# Mutating a minibinder against a Cryptosporangium anti-anti-sigma factor

A lone aspartate marks the binding site on this Cryptosporangium anti-anti-sigma factor, sitting in a loop beside helices rich in leucine, alanine and arginine. The binder is a helical protein of 75 residues. Every structure and every verdict on binding here is computed, not measured.

Target sequence, possibly one domain of the protein: MSQLVAAGPRLDAATVGALRGCLDEAIRSGSGPVVLDLSAVQTVDAIGLGMLLGVERRAASAGRELLLRDVPPRVARLLRATGLSRVLRNEETSAFAS

Starting binder: MSEKKVEEMKKEQLERVKKLSPEEKKEVKEQFASDLKDPKNLEEMVNEQSEKVKKGDGNELYYKLVLFMYLLMLQ

Predicted complex (target, then binder):
Amino acid sequence: MSQLVAAGPRLDAATVGALRGCLDEAIRSGSGPVVLDLSAVQTVDAIGLGMLLGVERRAASAGRELLLRDVPPRVARLLRATGLSRVLRNEETSAFAS
Amino acid sequence: MSEKKVEEMKKEQLERVKKLSPEEKKEVKEQFASDLKDPKNLEEMVNEQSEKVKKGDGNELYYKLVLFMYLLMLQ
Repeated sequence: MSQLVAAGPRLDAATVGALRGCLDEAIRSGSGPVVLDLSAVQTVDAIGLGMLLGVERRAASAGRELLLRDVPPRVARLLRATGLSRVLRNEETSAFAS
Repeated sequence: MSEKKVEEMKKEQLERVKKLSPEEKKEVKEQFASDLKDPKNLEEMVNEQSEKVKKGDGNELYYKLVLFMYLLMLQ
């Protein structure tokens, strides 16, 4: 069963602890992809992205996949500019992501 | 060997920053504004992550991200 976790408006140092906990729990408690819904995200910083990179690494180590859902255009462009879009993958063509 | 690897990452990230259009640089700087307004903290983060990568303990992608921001700040 895939697990869906929703991010709040801020993906930054003030919010990463709670979100990381939810994502790590999803990795431990299910099977299939862990899906992070970014539709509500307004701001992001280095700590927030660092947390996502850490979670992605732990998911991969557990044989799981971290996928992003509904990435706002600004965030998608940021991920591309920083070179992180290849690692923090999204469901942009989600027609066949099951 | 690890010192050479860190230098290669620095060159790679500098090239990435240089390939950004002026519009892309402006947008990325706006999104990272909180990080970029504290240059001392950003420099400290770069140094900390560099040492971790040299020891084999660090997340290379996170180091590249922090390095990217630092180099973007200098442009």

All mutations are in the binder. Each round builds on the best design so far and is judged against it.

1. Is Arg16Asp/Glu27Arg a predicted gain, loss or neutral change for binding? Result: A large loss. Arg16, in the binder's first helix, rests on target Thr82, while Glu27, in its second, forms a salt bridge with target Arg77. The variant has no reliable placement. Both charges are reversed, and arginine at 27 would plausibly repel its former partner.

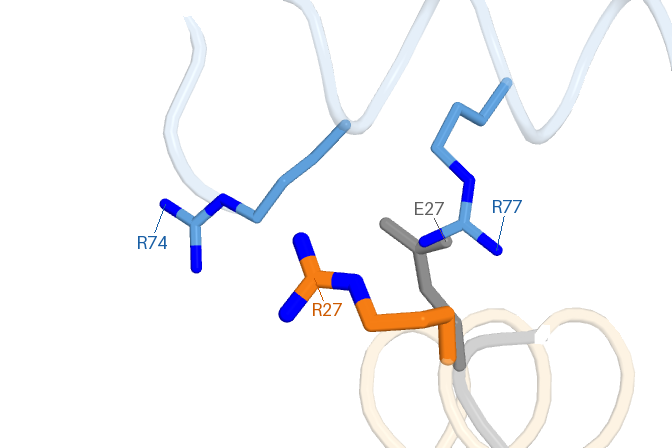
Glu27Arg near target Arg74 and Arg77, with the old side chain gray, the new one orange and target residues blue. Here and below, any dashes link polar atoms that lie close in one sampled model; the text goes by what most predictions agree on, which may be fewer bonds.

2. Does modelled binding get worse or better with Gln31Tyr/Phe68His? Result: Much worse, most likely. Binder Gln31 hydrogen-bonds to the backbone of target Arg74 and touches Leu78; Phe68, in the fourth helix, covers target Ala81 and Thr82. The new complex cannot be modelled with confidence. Tyrosine may be too bulky, or histidine too polar.

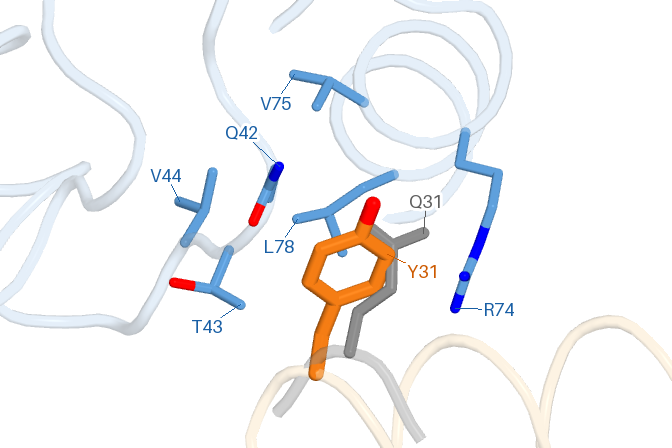
Gln31Tyr with target Val44, Arg74 and Leu78.

3. Predict the consequence of Leu20Trp/Leu65Phe for target engagement. Result: Probably far weaker engagement. In a binder loop, tryptophan extends leucine's reach from target Ala81 to Leu78. In the fourth helix, Phe65 keeps target Leu49, Thr82 and Leu84 and adds Ala46 and Leu78. However, binder Arg16 and Val28 lose their contacts and Gln31 switches hydrogen-bond partners, suggesting that the bulk displaces neighbours.

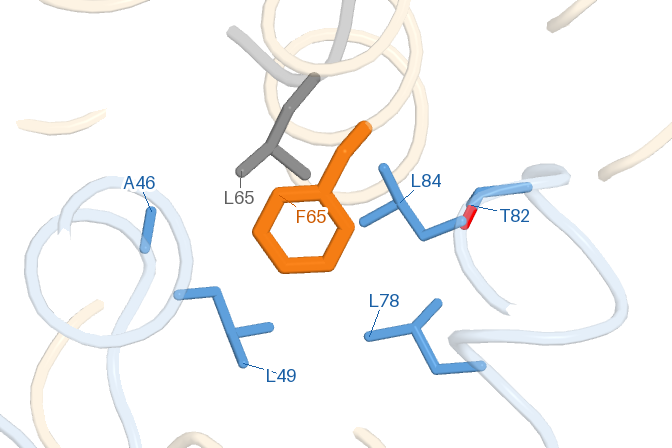
Leu65Phe among target Ala46, Leu49, Leu78, Thr82 and Leu84.

4. Would you expect Phe32Ile/Phe68Trp to destabilise the complex? Result: Yes, it is likely destabilised severely. Phe32, in the binder's second helix, spans target Asp45, Leu49, Leu78 and Thr82, and Phe68 also meets Thr82. No dependable arrangement emerges for the variant. Isoleucine's branching may fit poorly, or tryptophan may crowd the shared surface.

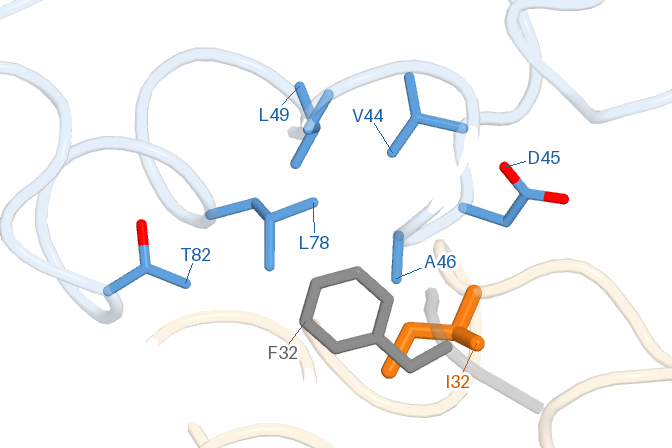
Phe32Ile with target Asp45, Leu49, Leu78 and Thr82.

5. What is the expected affinity change for Gln31Met/Leu61Asn? Result: An increase. Binder Met31 gives up glutamine's hydrogen bond but stays against target Arg74 and Leu78 and adds Val44. A flexible, nonpolar chain plausibly suits those surroundings. Asn61, in the fourth helix, touches target Leu53 and Val87 as leucine did, so its share is unclear. Both mutations carry forward.

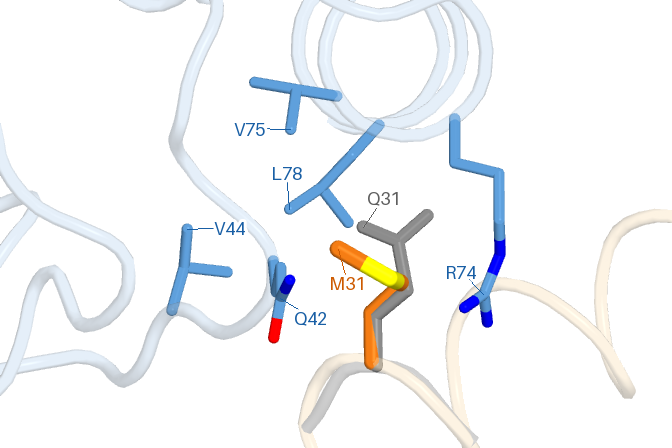
Gln31Met with target Val44, Arg74 and Leu78.

6. Would the binder be predicted to bind better or worse after Arg16Ile/Leu65Thr? Result: Far worse, apparently. Arg16 lies along target Ala81, Thr82 and Gly83, whereas isoleucine only grazes Ala81. Thr65 retains target Leu49 and Leu84 but loses Thr82, as does binder Phe32. The shorter side chains seem to leave that threonine poorly covered.

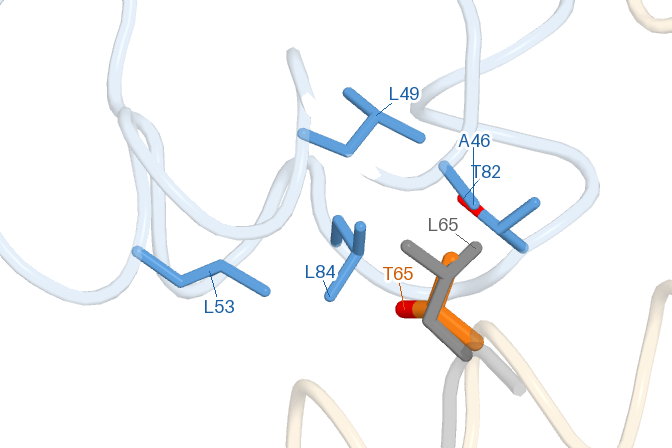
Leu65Thr with target Leu49, Thr82 and Leu84.

7. Label Arg16Tyr/Met45Ala/Met69Leu as a predicted gain, loss or neutral change. Result: A large loss. Tyr16 keeps only target Gly83. Binder position 45, in the third helix, loses its faint touch on target Ala46, and Leu69 scarcely reaches that alanine, where methionine packed. Thinner packing may be responsible, along with binder Lys64 now approaching the similarly charged target Arg86.

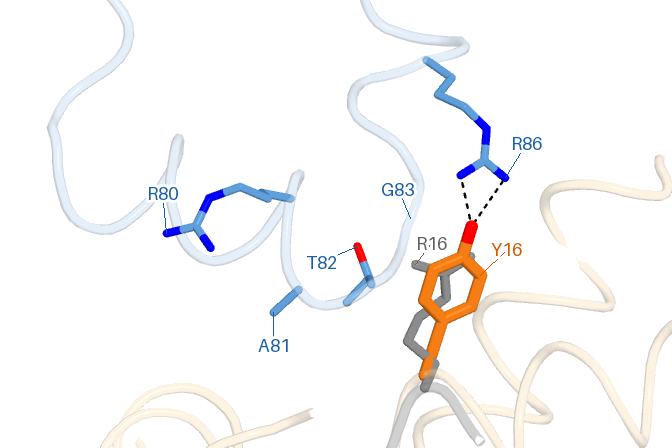
Arg16Tyr with target Ala81, Thr82, Gly83 and Arg86.

8. Can you tell whether predicted binding gets worse or better with Glu27Ser/Met31Phe/Leu65Met? Result: Considerably worse, most likely. Serine abandons Glu27's salt bridges to target Arg74 and Arg77. Phe31 adds target Thr43 and Val75, while Met65 trades target Thr82 for Ala46. The extra nonpolar contact evidently does not compensate, though no single mutation can be blamed.

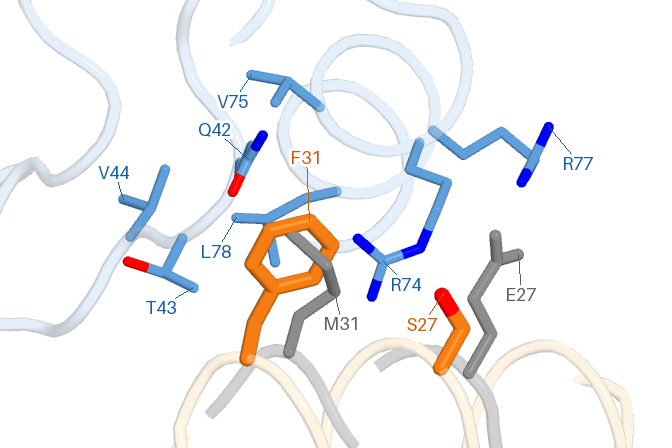
Met31Phe and Glu27Ser with target Thr43, Arg74, Val75 and Arg77.

9. Predict how Arg16Gln/Glu27Asp affects target engagement. Result: Probably weaker engagement. Gln16 exchanges arginine's packing along target Ala81 to Gly83 for a hydrogen bond to the Ala81 backbone. Asp27 preserves the salt bridges to target Arg74 and Arg77 but no longer packs against Arg77. Side-chain length may matter as well as polar pairing.

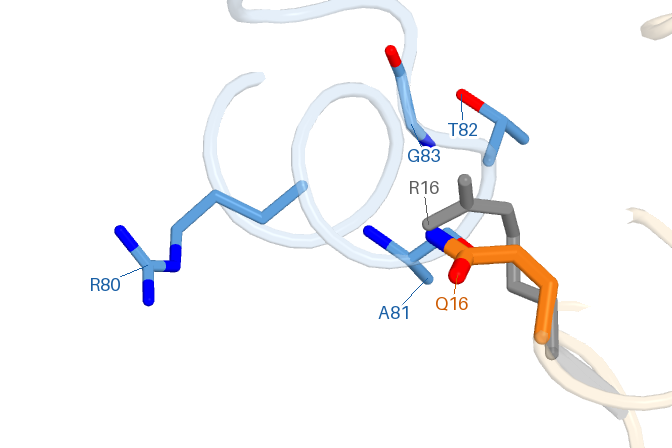
Arg16Gln beside target Ala81, Thr82 and Gly83.

10. Would you expect Arg16Tyr/Asn61Phe to destabilise the complex? Result: Yes, the predicted destabilisation is large. Rings replace the arginine along target Ala81 to Gly83 and the asparagine against target Leu53 and Val87. Phenylalanine looks a natural partner for those last residues, but the variant's placement is too uncertain to explain the outcome.

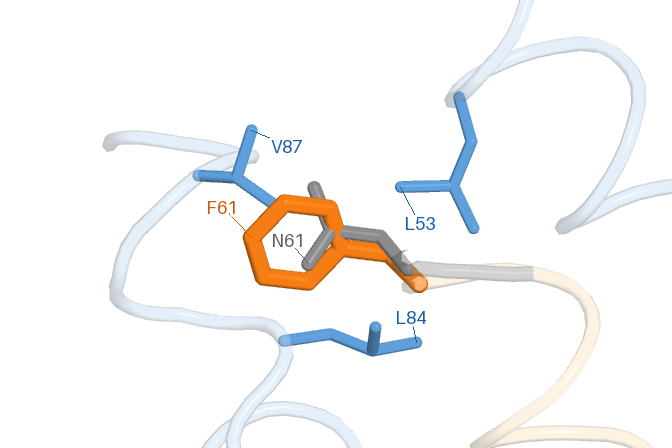
Asn61Phe with target Leu53, Leu84 and Val87.

11. What affinity change is expected for Phe32Leu/Lys64Arg? Result: An increase. Leu32 keeps target Asp45 and Leu78 while releasing Leu49 and Thr82. Binder Met31 gains target Val75, and Leu65 gains target Ala46, so the smaller residue may let its neighbours settle. Position 64 makes no lasting contact before or after, but an indirect contribution remains possible. Both mutations are kept.

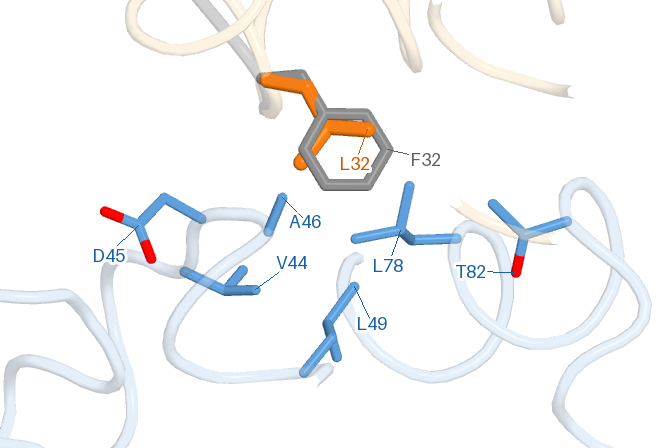
Phe32Leu with target Asp45, Leu49, Leu78 and Thr82.

12. Would modelled binding be better or worse after Met31Gln/Ser34Arg/Leu65Glu? Result: Much worse, apparently. Binder Met31 lies against target Arg74, Val75 and Leu78, Ser34 brushes target Asp45, and Leu65 sits among target Ala46, Leu49, Thr82 and Leu84. The variant finds no convincing position. Burying glutamate in that largely nonpolar patch is a plausible cause.

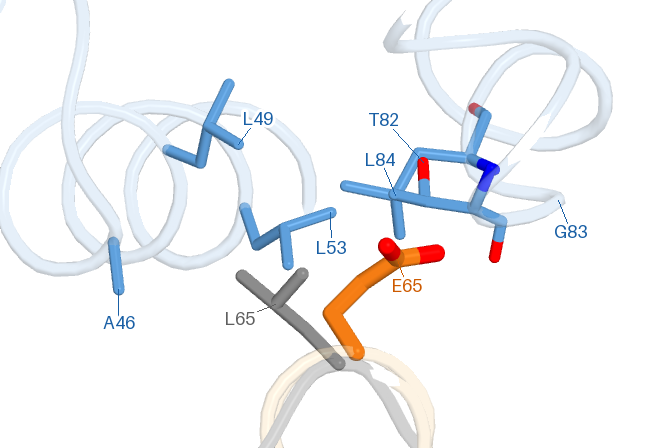
Leu65Glu, laid onto the earlier design's pose, with target Ala46, Leu49, Thr82 and Leu84.

13. Is Arg16Ser/Glu27Asp/Gly58Trp a computed gain, loss or neutral change? Result: A loss. Ser16 lets go of target Thr82 and Gly83, and Asp27 keeps the salt bridge to target Arg77 without the packing. Binder loop residue 58 hydrogen-bonds to target Arg57 through its backbone either way, so tryptophan seems to offer nothing in return.

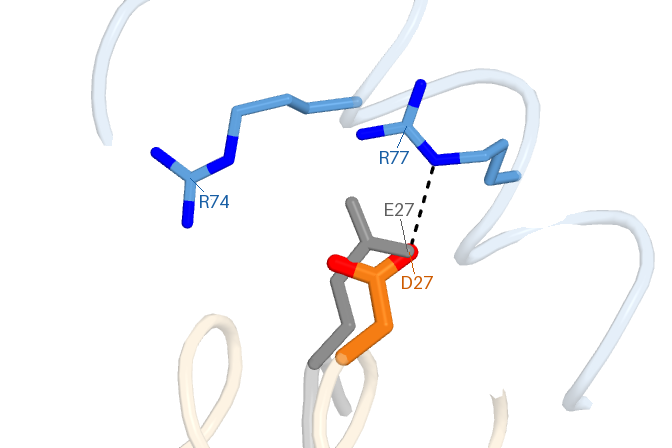
Glu27Asp with target Arg74 and Arg77.

14. Does predicted binding worsen or improve with Arg16Gln/Met31Tyr/Tyr62Ile? Result: It most likely worsens sharply. Gln16 gains hydrogen bonds to the backbone of target Arg80 and Ala81, and Tyr31 trades target Val75 for Thr43 and Val44. Ile62, in the fourth helix, keeps target Leu53 but uncovers Gly50, while Leu65 leaves target Thr82. These packing losses may outweigh the new bonds.

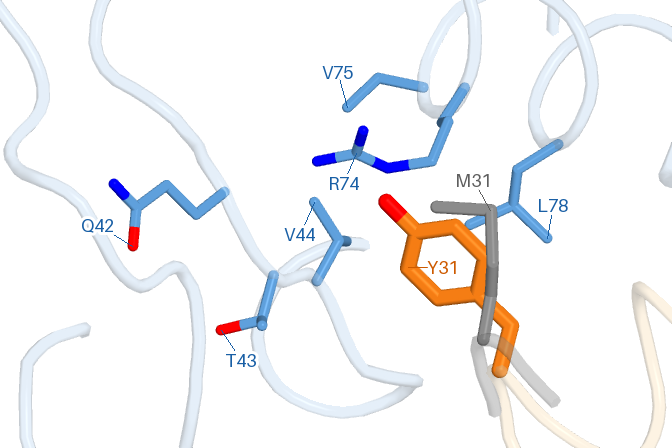
Met31Tyr with target Thr43, Val44, Arg74 and Leu78.

15. Predict the effect of Val28Ile/Asn61Gln/Tyr62Phe on target engagement. Result: Probably weaker engagement. Ile28 still meets target Leu78, Gln61 still meets target Leu53 and Val87, and Phe62 adds target Ala46 to Gly50 and Leu53. Yet binder Leu20, Glu27 and Leu32 each lose some packing, so even conservative swaps may shift the fit.

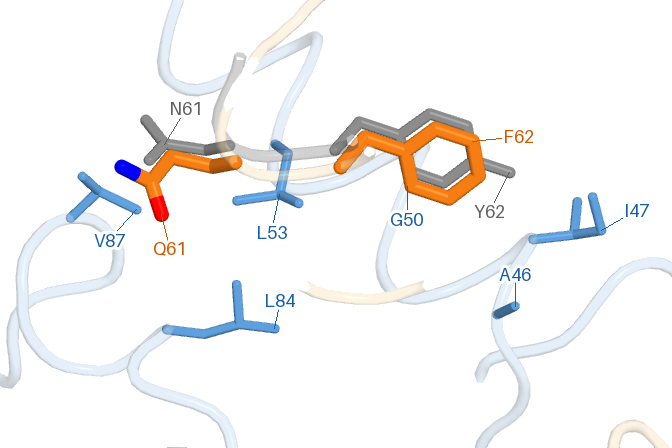
Tyr62Phe and Asn61Gln with target Ala46, Gly50, Leu53 and Val87.

16. Would you expect Arg16Val/Asp57Ser/Phe68Leu to destabilise the complex? Result: Yes, it is likely destabilised. Val16 leaves target Thr82 and Gly83 and just skims Ala81. Leu68 holds target Thr82 but loses Ala81, and binder loop residue 57 drops its marginal contact with target Arg57. Reduced cover around target Ala81 and Thr82 could account for this.

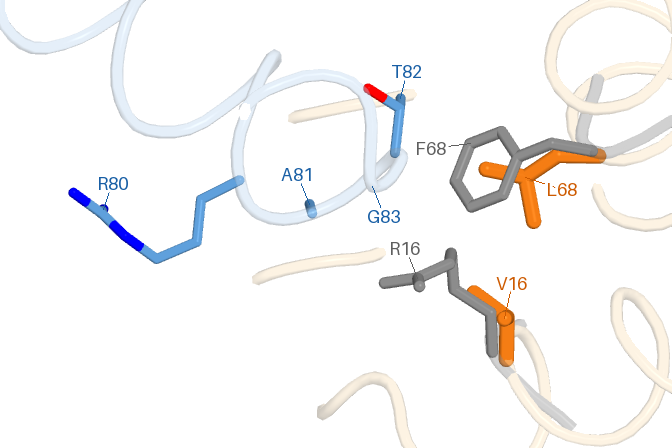
Arg16Val and Phe68Leu with target Ala81, Thr82 and Gly83.

17. What is the expected affinity change for Leu65Phe/Phe68Tyr? Result: A decrease. Phe65 has the same partners as leucine, and Tyr68 adds a hydrogen bond to the backbone of target Ala81. However, binder Asp35 stops packing against target Asp45, and Asn61 leaves target Leu53. The larger side chains may push the surfaces slightly apart.

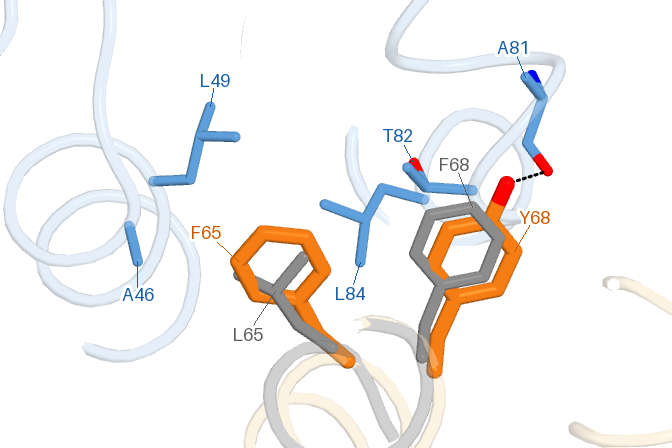
Leu65Phe and Phe68Tyr with target Leu49, Ala81, Thr82 and Leu84.

18. Would the binder be expected to bind better or worse after Asp35Leu/Gly58Asp? Result: Far worse, apparently. Binder Asp35 hydrogen-bonds to the backbone of target Ala46 but lies near the negative target Asp45; leucine simply packs against Ala46. Asp58 gains a salt bridge to target Arg57, while binder Asn59 loses its hydrogen bond to the backbone of target Leu53. Despite the better charge pairing, the loop may need glycine's flexibility, or leucine may be too large.

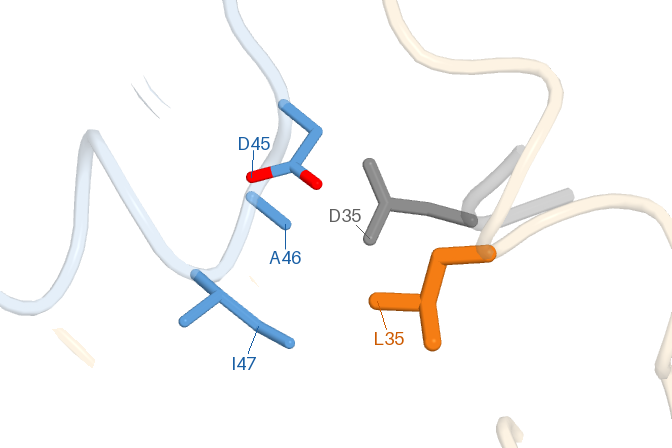
Asp35Leu beside target Asp45 and Ala46.

19. Label Asp35Ala/Met45Gln/Asp57Glu as a predicted gain, loss or neutral change. Result: A gain. Ala35 gives up the hydrogen bond and only brushes target Ala46, but removes the charge facing target Asp45. Binder Gln45 and Glu57 make no persistent contact. Leu32 gains target Ala46 and Leu65 gains target Leu53, although Glu27, Met31 and Tyr62 lose some packing. Relieving repulsion without adding bulk is a plausible, unisolated explanation. All three mutations are kept.

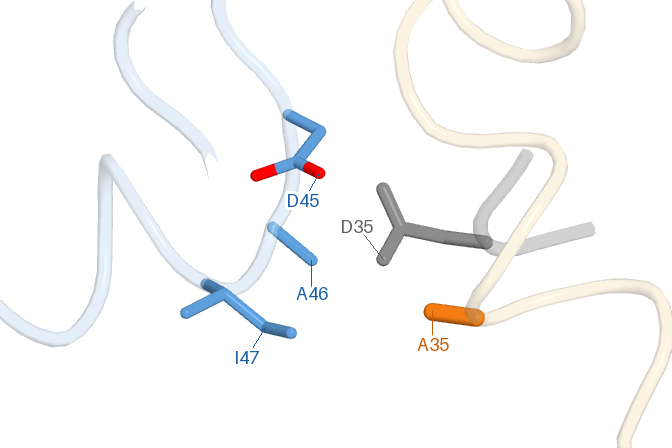
Asp35Ala beside target Asp45 and Ala46.

The best design overall comes from round 19 and carries Gln31Met/Phe32Leu/Asp35Ala/Met45Gln/Asp57Glu/Leu61Asn/Lys64Arg. Its interface is confidently modelled, and it is predicted to bind far better than the starting design.

Final binder: MSEKKVEEMKKEQLERVKKLSPEEKKEVKEMLASALKDPKNLEEQVNEQSEKVKKGEGNENYYRLVLFMYLLMLQ

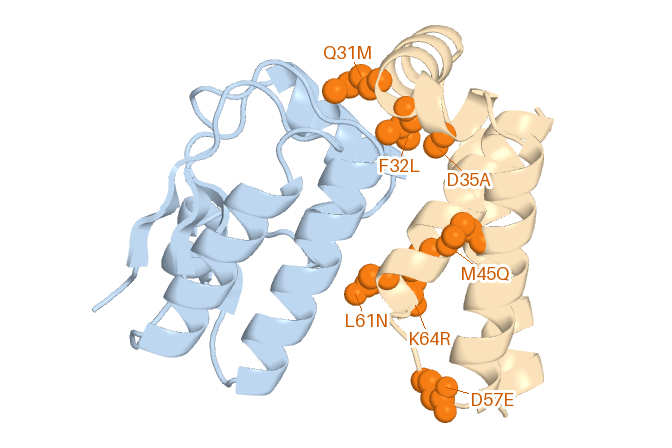
The whole final complex, with the target pale blue, the binder pale orange and side chains that differ from the start as orange spheres.

Because every round combines mutations, preferences at single positions remain inferences. The predictions favor moderately sized nonpolar side chains at the centre: binder Val28, Met31 and Leu32 around target Leu78, and Leu65 against target Leu49 and Leu53. They favor covering target Ala81 to Gly83 with Leu20, Phe68 and the long chain of Arg16, and keeping Tyr62 over target Gly50 and Met69 on target Ala46.

At the edges, the predictions favor Glu27 paired with target Arg74 and Arg77, a small uncharged residue at 35 near target Asp45, a compact Asn61 beside target Val87, and the Gly58 and Asn59 loop against target Arg57 and Leu53. They count against variants that put rings at 31 or 65, make 65 polar, or replace Arg16, Glu27 or Phe68, even when those variants add contacts or hydrogen bonds.